# Antibody Fv design against a UPF0033 domain-containing protein

Target, a UPF0033 domain-containing protein from Alphaproteobacteria: MLGYPSKLDAEQLDLDLKGLKCPITILQTKKVLREMNVGELVKVQATDPATVRDFKLLCKTGGHKLLSSSDLDGVFTFVIKKGE

Starting Fv, numbered sequentially along each chain: VH: DVQLQESGPSLVKPSQTLSLTCSVTGDSITNNGWSWIRKFPGNRLEYMGYVGSVGLPRYNPSLKSRISITRDTSKNQYYLDLNSVTTEDTATYYCANLSGDYWGQGTLVTVSA VL: DIVLTQSPATLSVTPGNSVSLSCRASQSVSKNLHWYQQKSHESPRLLIKYASQSLSGIPSRFSGSGSGTDFTLSINSVETEDFGMYFCQQVHSFPYTFGGGTKLEIK

In silico complex, binder last:
């Protein structure tokens, strides 16, 4: 298993939504994005397959950038850049 | 009207954990993010960290593994724990909302043997 | 961390005159800069958000300008209640650092 460095960039947030389902996944992600400054990043982990389409739509309609989207053994990881 | 009030000890011995409570009235703590900020002797302000509206904390890297910011939504309170304090942690500690509109009155914590 | 340098460290002024306080960032913070006032034995009071946005309940003699690395807080016709410390804070990149402050005092 690849380990991730424990040192975090002060600008990156980690949001764990594993085990949660729509609409809670969307609502919590919106709350976090609201508290972020433009250009900051959040890494979101989820297990609800609906998040793949829901987060694409969230970013498109909210003006955020979905920088990456990946799936490893049912754990989806998204990196979202706060837009206007 | 949102009001914040810090509470906790005014004197802490070196190597102990400094623990403070911020009590919030006038709104639910789940509606905002909430910060801890301290002012050292000599008027230097340091942003220590915050806990967001979903409960997600962010910490100043300078405080790294020593700091914890948590909350209890049923009591409408959030907390600061600062481990392994030294005399350099002597400061006035403030709680504030994330946007800086509302601040507590501040509480002086002295770290002395 | 983004360093904010405030100048001058102390500014003496006769009430009725106008002043400008400077805050310089070590790198661009866009317009993500706030100004606070802090009087003795009081908590900080937010005066200006996002470089230039005025706030309800703050006298109109306070105004802010600037973008990028250079920011100014202007106080037109200083009043006796305005004396105290003034701090800038950047909210561009965490941790949201503060400047060292400018003390505004009576001349």

Every structure and outcome here is a computed prediction, not a laboratory measurement.

## Heavy-chain W34R

The sequence containing heavy-chain W34R is predicted to bind the target more tightly than the starting design. Neither tryptophan nor arginine at this CDR-H1 position makes a steady target contact, but neighboring heavy-chain G33 gains a backbone hydrogen bond to target E35. The benefit may therefore be indirect, through the way the loop sits. This variant becomes the template.

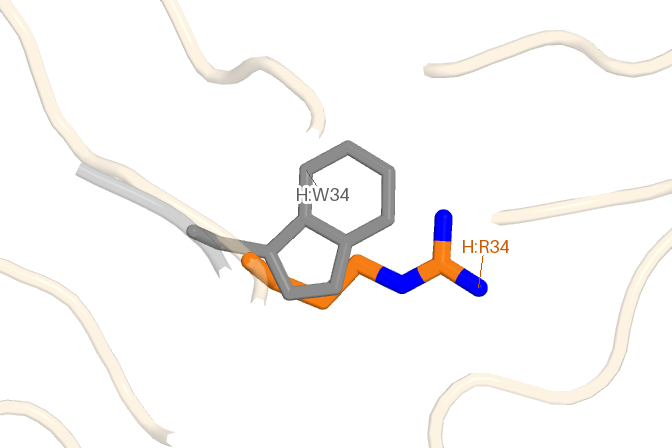
Heavy-chain W34R, with the old side chain gray and the new one orange; target residues, blue in close-ups, are too distant to appear here. Each close-up shows one of several predicted models, with close polar atoms joined by dashes; the description keeps to bonds found in a majority of the models.

## Heavy-chain R58Q

For heavy-chain R58Q, the predicted outcome is a large loss of affinity. The CDR-H2 arginine forms salt bridges with target E11 and E40 and packs against target L13, whereas the variant has no reliable pose. Glutamine is shorter and neutral, so it probably cannot hold this acidic patch. The template keeps R58.

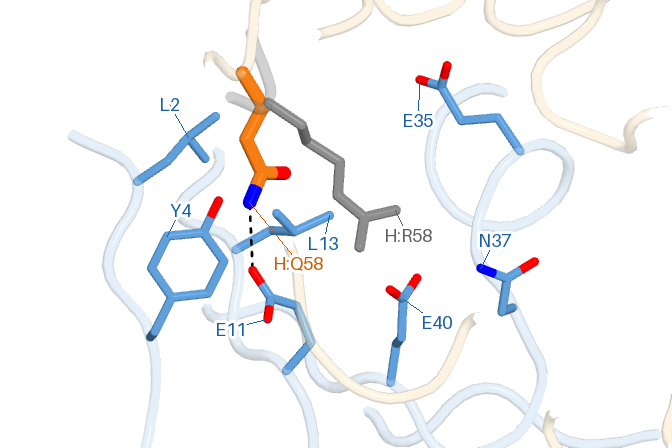
Heavy-chain R58Q with target L2, Y4, E11, L13, E35, N37 and E40.

## Heavy-chain S53P + V54F + light-chain Y96F

This variant is expected to be a much looser binder than the template, and is dropped. In the template, heavy-chain S53 hydrogen-bonds to target E35 through backbone and side chain, heavy-chain V54 rests on target Q28, K31 and V32, and light-chain Y96 hydrogen-bonds to target N37. The variant cannot be placed with confidence. Proline removes hydrogen-bond donors, phenylalanine at 54 adds bulk, and phenylalanine at 96 lacks the hydroxyl; any of these could be responsible.

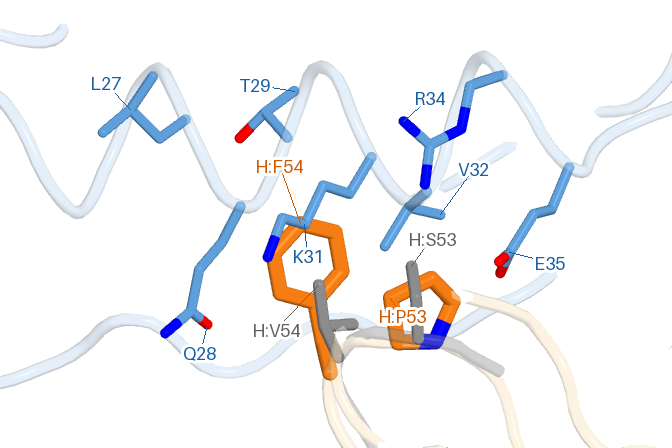
Heavy-chain S53P and V54F laid onto the earlier design's pose, with target Q28, K31, V32, R34 and E35 among the residues drawn.

## Heavy-chain T30E + S53K + L56V

The sequence containing heavy-chain T30E + S53K + L56V is predicted to bind far more loosely. In the template, these positions supply a backbone hydrogen bond to target K31, hydrogen bonds to target E35 and packing on target L15, respectively. No dependable pose emerges for the variant. Lysine complements E35 in charge but may be too long for the serine's place, although the mutations cannot be judged separately. None is kept.

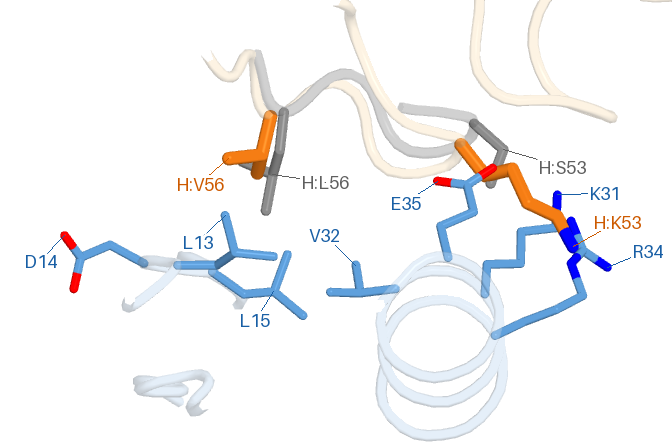
Heavy-chain S53K and L56V laid onto the earlier design's pose, with target L13, D14, L15, K31, V32, R34 and E35.

## Heavy-chain L56G

Heavy-chain L56G brings a large predicted drop in affinity. The CDR-H2 leucine lies against L15 on a target strand, and with glycine the binding pose becomes uncertain. Removing the side chain gives up hydrophobic contact and adds backbone flexibility, either of which could destabilize the interface. The template is unchanged.

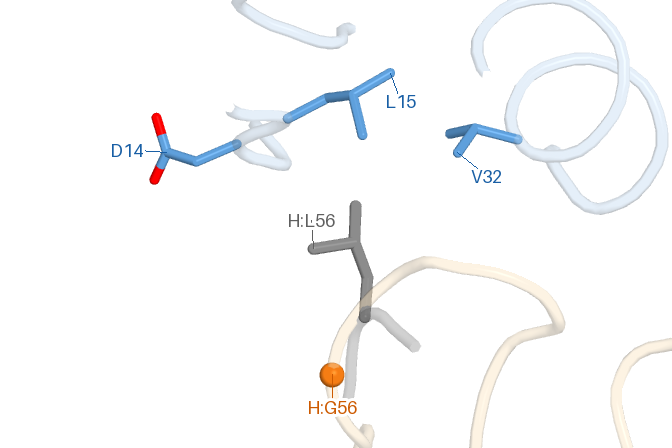
Heavy-chain L56G with target D14, L15 and V32.

## Heavy-chain L56I

With heavy-chain L56I, the binder is modelled as tighter than the template. Isoleucine packs against target L15 just as leucine does, so the contacts alone do not explain the gain. It has the same size and hydrophobicity, and its branching nearer the backbone may fit the surface better. The template now carries heavy-chain W34R + L56I.

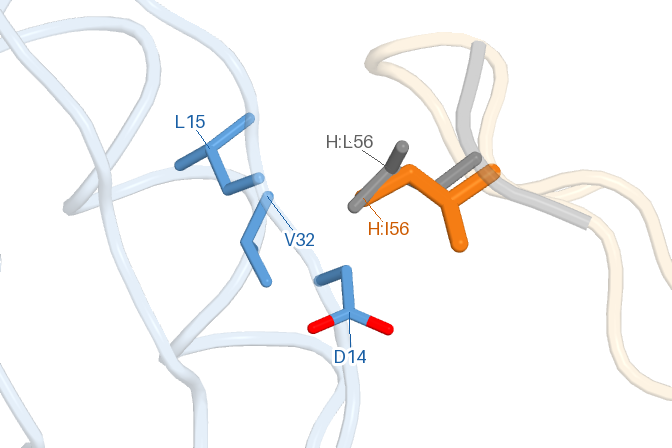
Heavy-chain L56I with target D14, L15 and V32.

## Light-chain S93N

The sequence containing light-chain S93N is predicted to bind about as tightly as the template. At this CDR-L3 position, serine and asparagine both only graze target N37. Exchanging small polar residues at the edge of the interface appears to matter little, and the template retains serine.

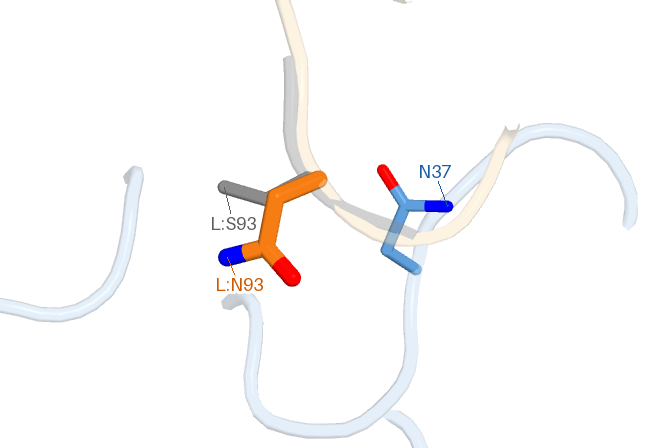
Light-chain S93N with target N37.

## Light-chain S93P

For light-chain S93P, the prediction is a large loss of affinity. The pose shifts, and position 93 brushes target E11 instead of N37. Heavy-chain R58 trades its salt bridge with target E11 for a hydrogen bond to that residue's backbone. Target N37 loses the light-chain H92 backbone hydrogen bond and Y96 packing, while gaining a hydrogen bond from light-chain Y50 and packing from V91. Since asparagine is tolerated here, proline's constraint on the loop backbone is the likely cause. It is not adopted.

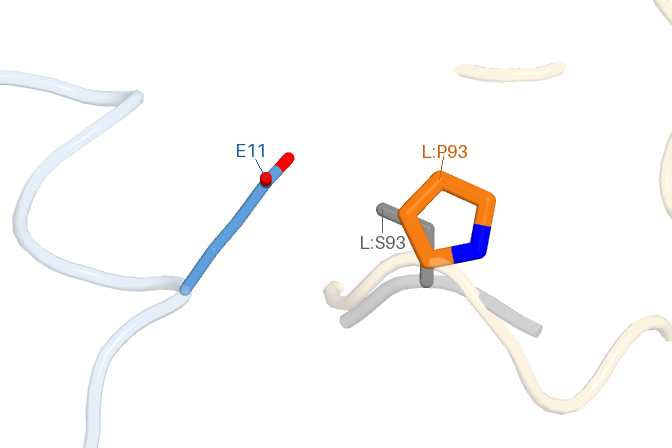
Light-chain S93P with target E11, the old binder laid onto the new pose.

## Heavy-chain T30N + S53N + light-chain S93V

This variant is expected to bind much more loosely than the template, and is set aside. It replaces heavy-chain T30, whose backbone bonds to target K31, heavy-chain S53, which bonds to target E35, and light-chain S93, which skims target N37. No convincing pose results. Asparagine may not reproduce the serine's compact geometry at E35, but the other mutations could also contribute.

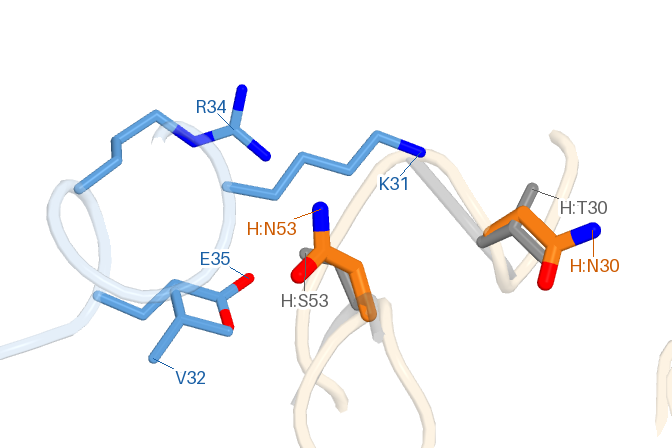
Heavy-chain T30N and S53N laid onto the earlier design's pose, with target K31, V32, R34 and E35.

## Heavy-chain I56V

The sequence containing heavy-chain I56V is predicted to bind far more loosely. Isoleucine's packing on target L15 gives way to glancing contact with target L13, D14, L15 and V32, and heavy-chain N31 loses its backbone hydrogen bond to target R34. Valine keeps the branching but is a carbon smaller. Together with the glycine and leucine results, this suggests that the side chain must be large enough to press against L15. Isoleucine stays.

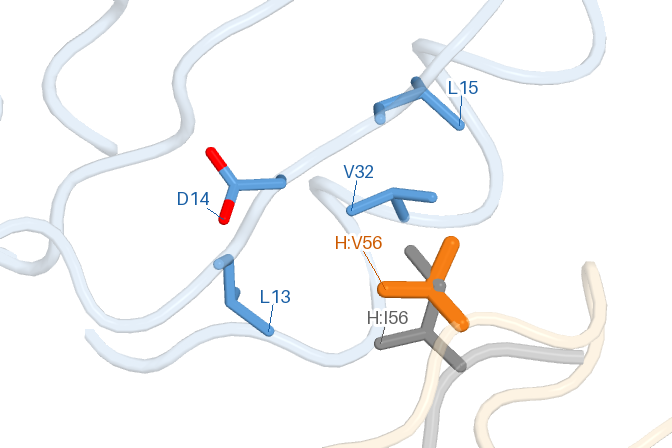
Heavy-chain I56V with target L13, D14, L15 and V32.

## Heavy-chain Y50K

Heavy-chain Y50K leads to a large computed loss of affinity. The CDR-H2 tyrosine has only slight contact with target E35, and lysine has no steady contact, yet the pose moves. The salt bridge from heavy-chain R58 to target E11 disappears, as do the light-chain H92 hydrogen bond and Y96 packing at target N37. Light-chain Y50 and V91 pick up contacts with N37, and heavy-chain N32 bonds to target R34, evidently without compensating. The aromatic ring may support the surrounding loops, and the template keeps it.

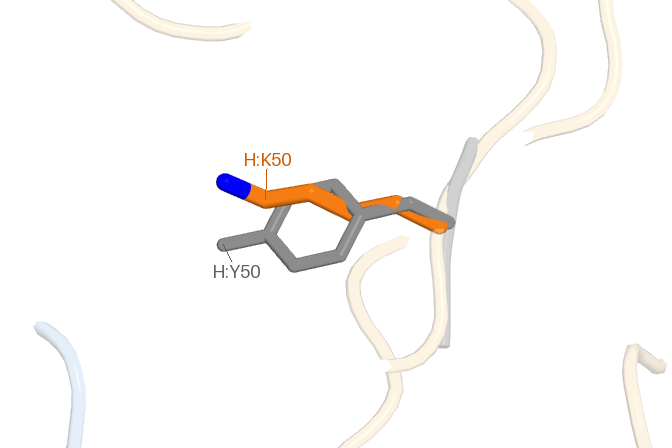
Heavy-chain Y50K, the old binder laid onto the new pose, with no target residue near enough to draw.

## Heavy-chain L98I

With heavy-chain L98I, the binder is modelled as much looser than the template. The CDR-H3 leucine packs against target E35, while isoleucine makes no lasting contact, and the heavy-chain N31 backbone bond to target R34 is lost. Shape probably decides this: the exchange that helps at heavy-chain position 56 seems here to draw bulk away from the target. Leucine is retained.

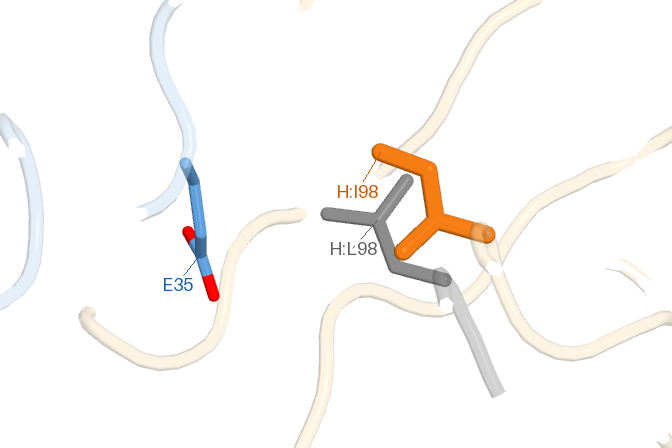
Heavy-chain L98I with target E35.

## Heavy-chain G33K + I56R + light-chain F94H

The sequence containing these mutations is predicted to bind far more loosely. In the template, heavy-chain G33 makes a backbone hydrogen bond to target E35, heavy-chain I56 sits against target L15, and light-chain F94 lightly touches target N37 and E40. The variant has no trustworthy pose. Lysine could crowd the glycine's close approach, and arginine puts charge on a hydrophobic contact, but no single cause is isolated. The template stands.

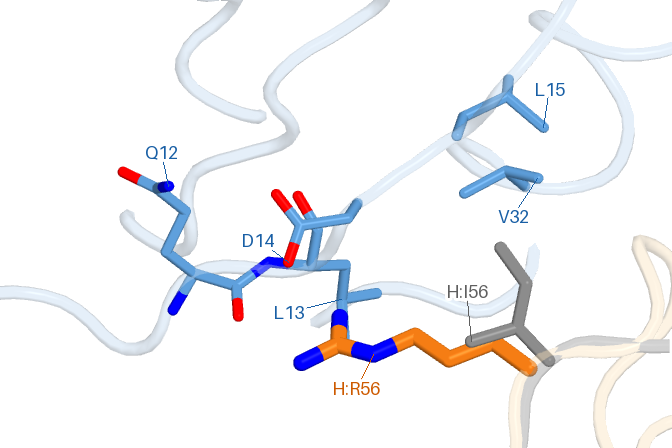
Heavy-chain I56R laid onto the earlier design's pose, with target Q12, L13, D14, L15 and V32.

## Heavy-chain N32E + D101E + light-chain S54R

For this combination, the predicted outcome is a gain of affinity. Heavy-chain position 32 in CDR-H1 only grazes target E35, as either asparagine or glutamate. Heavy-chain 101 in CDR-H3 and light-chain 54 in CDR-L2 have no steady target contact before or after. These contacts do not account for the gain, and no individual mutation can be credited. All three join the template.

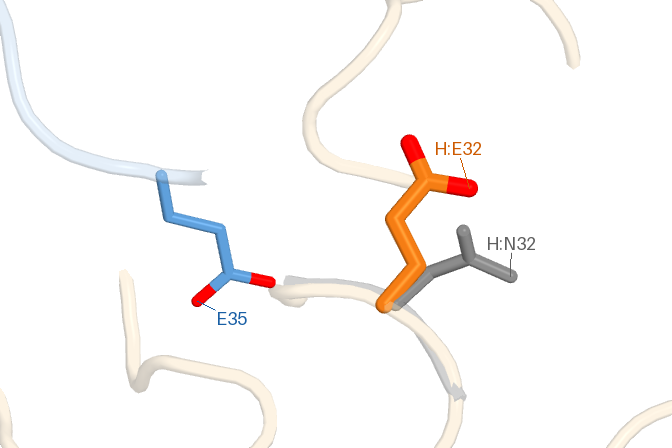
Heavy-chain N32E with target E35.

## Heavy-chain S53N + I56Y + R58G

This variant is expected to be a much looser binder than the template, and is not carried forward. The original CDR-H2 residues provide hydrogen bonds to target E35, packing on target L15 and now V32, and salt bridges to target E11 and E40, respectively. With all of them replaced, the pose is unresolved. Losing the arginine could be enough, given heavy-chain R58Q, which leaves the effects of asparagine and tyrosine unknown.

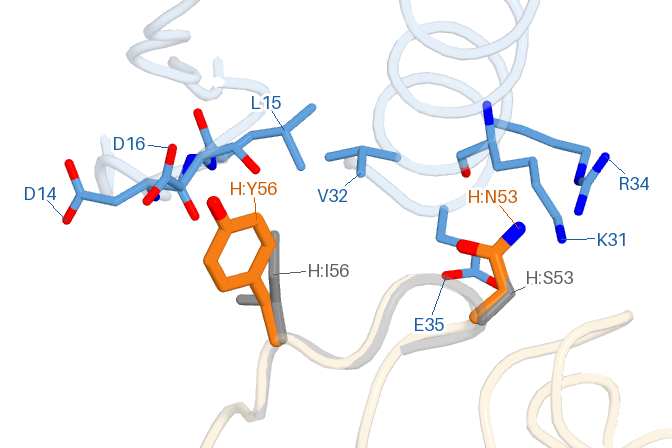
Heavy-chain S53N and I56Y laid onto the earlier design's pose, with target D14, L15, D16, K31, V32, R34 and E35.

## Heavy-chain L98H

The sequence containing heavy-chain L98H is predicted to bind far more loosely. Leucine's packing against target E35 is lost, and histidine forms no steady contact in its place, although it could in principle hydrogen-bond to glutamate. As with isoleucine, the result suggests that leucine's particular shape suits this spot. The template keeps L98.

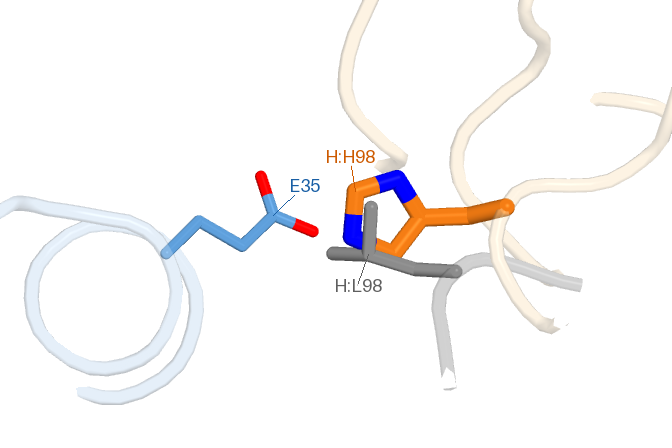
Heavy-chain L98H with target E35.

## Heavy-chain V54S

For heavy-chain V54S, a large loss of affinity is predicted. Valine nestles against Q28, K31 and V32 on the target helix, while the serine variant yields no credible pose. A smaller, polar side chain probably cannot cover V32 and the aliphatic parts of its neighbors. Valine remains.

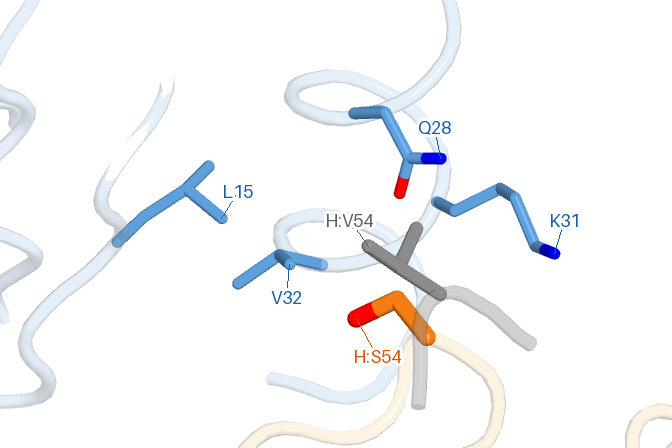
Heavy-chain V54S with target L15, Q28, K31 and V32.

## Heavy-chain R58K

With heavy-chain R58K, the binder is modelled as much looser than the template. Lysine preserves the salt bridge to target E40 but loses both the one to target E11 and the packing on target L13. Read alongside glutamine, this suggests that positive charge alone is insufficient, and that arginine's reach and broad guanidinium group are needed to span the glutamates. The mutation is not kept.

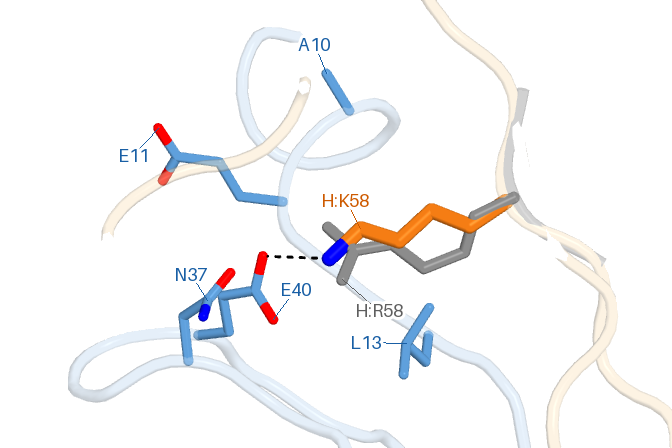
Heavy-chain R58K with target A10, E11, L13, N37 and E40.

## The resulting design and what the target wants

The best design overall carries heavy-chain N32E + W34R + L56I + D101E and light-chain S54R. Its interface is modelled with confidence, and it is predicted to bind far more tightly than the starting Fv.

Final sequence: VH: DVQLQESGPSLVKPSQTLSLTCSVTGDSITNEGRSWIRKFPGNRLEYMGYVGSVGIPRYNPSLKSRISITRDTSKNQYYLDLNSVTTEDTATYYCANLSGEYWGQGTLVTVSA VL: DIVLTQSPATLSVTPGNSVSLSCRASQSVSKNLHWYQQKSHESPRLLIKYASQRLSGIPSRFSGSGSGTDFTLSINSVETEDFGMYFCQQVHSFPYTFGGGTKLEIK

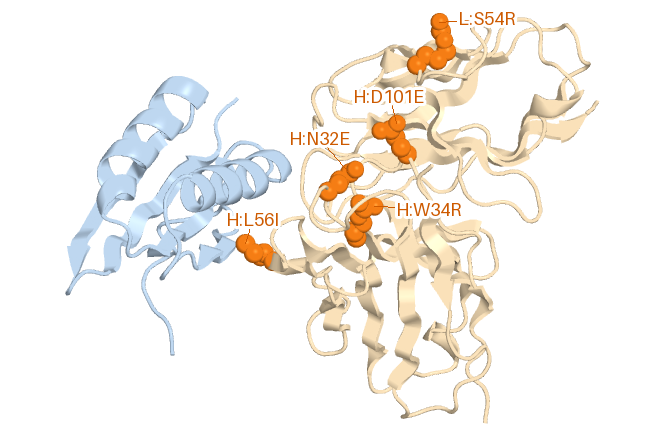
The whole final complex, with the target pale blue, the binder pale orange and side chains that differ from the start as orange spheres.

The predictions favor a closely fitted CDR-H2. Heavy-chain position 58 wants arginine to bridge target E11 and E40 and lie against L13. Heavy-chain 56 does best with isoleucine against target L15 and V32, and heavy-chain 54 with a compact hydrophobe, valine, against target Q28, K31 and V32.

Along the target helix, the favored design offers backbone hydrogen bonds from heavy-chain T30, N31 and G33 to target K31, R34 and E35, respectively. E35 also receives hydrogen bonds from heavy-chain S53 and packing from heavy-chain L98. Every variant that replaces S53 fares badly, though always with other mutations present. Target N37 is held by the backbones of light-chain V91 and H92 and by light-chain Y96.

The predictions argue against shrinking heavy-chain 54 or 56, exchanging heavy-chain R58 or L98 even for close relatives, putting lysine at heavy-chain 50, or introducing proline at light-chain 93. They favor preserving the direct contacts and exploring around them, since most of the retained mutations, including heavy-chain W34R, lie at positions with little or no target contact.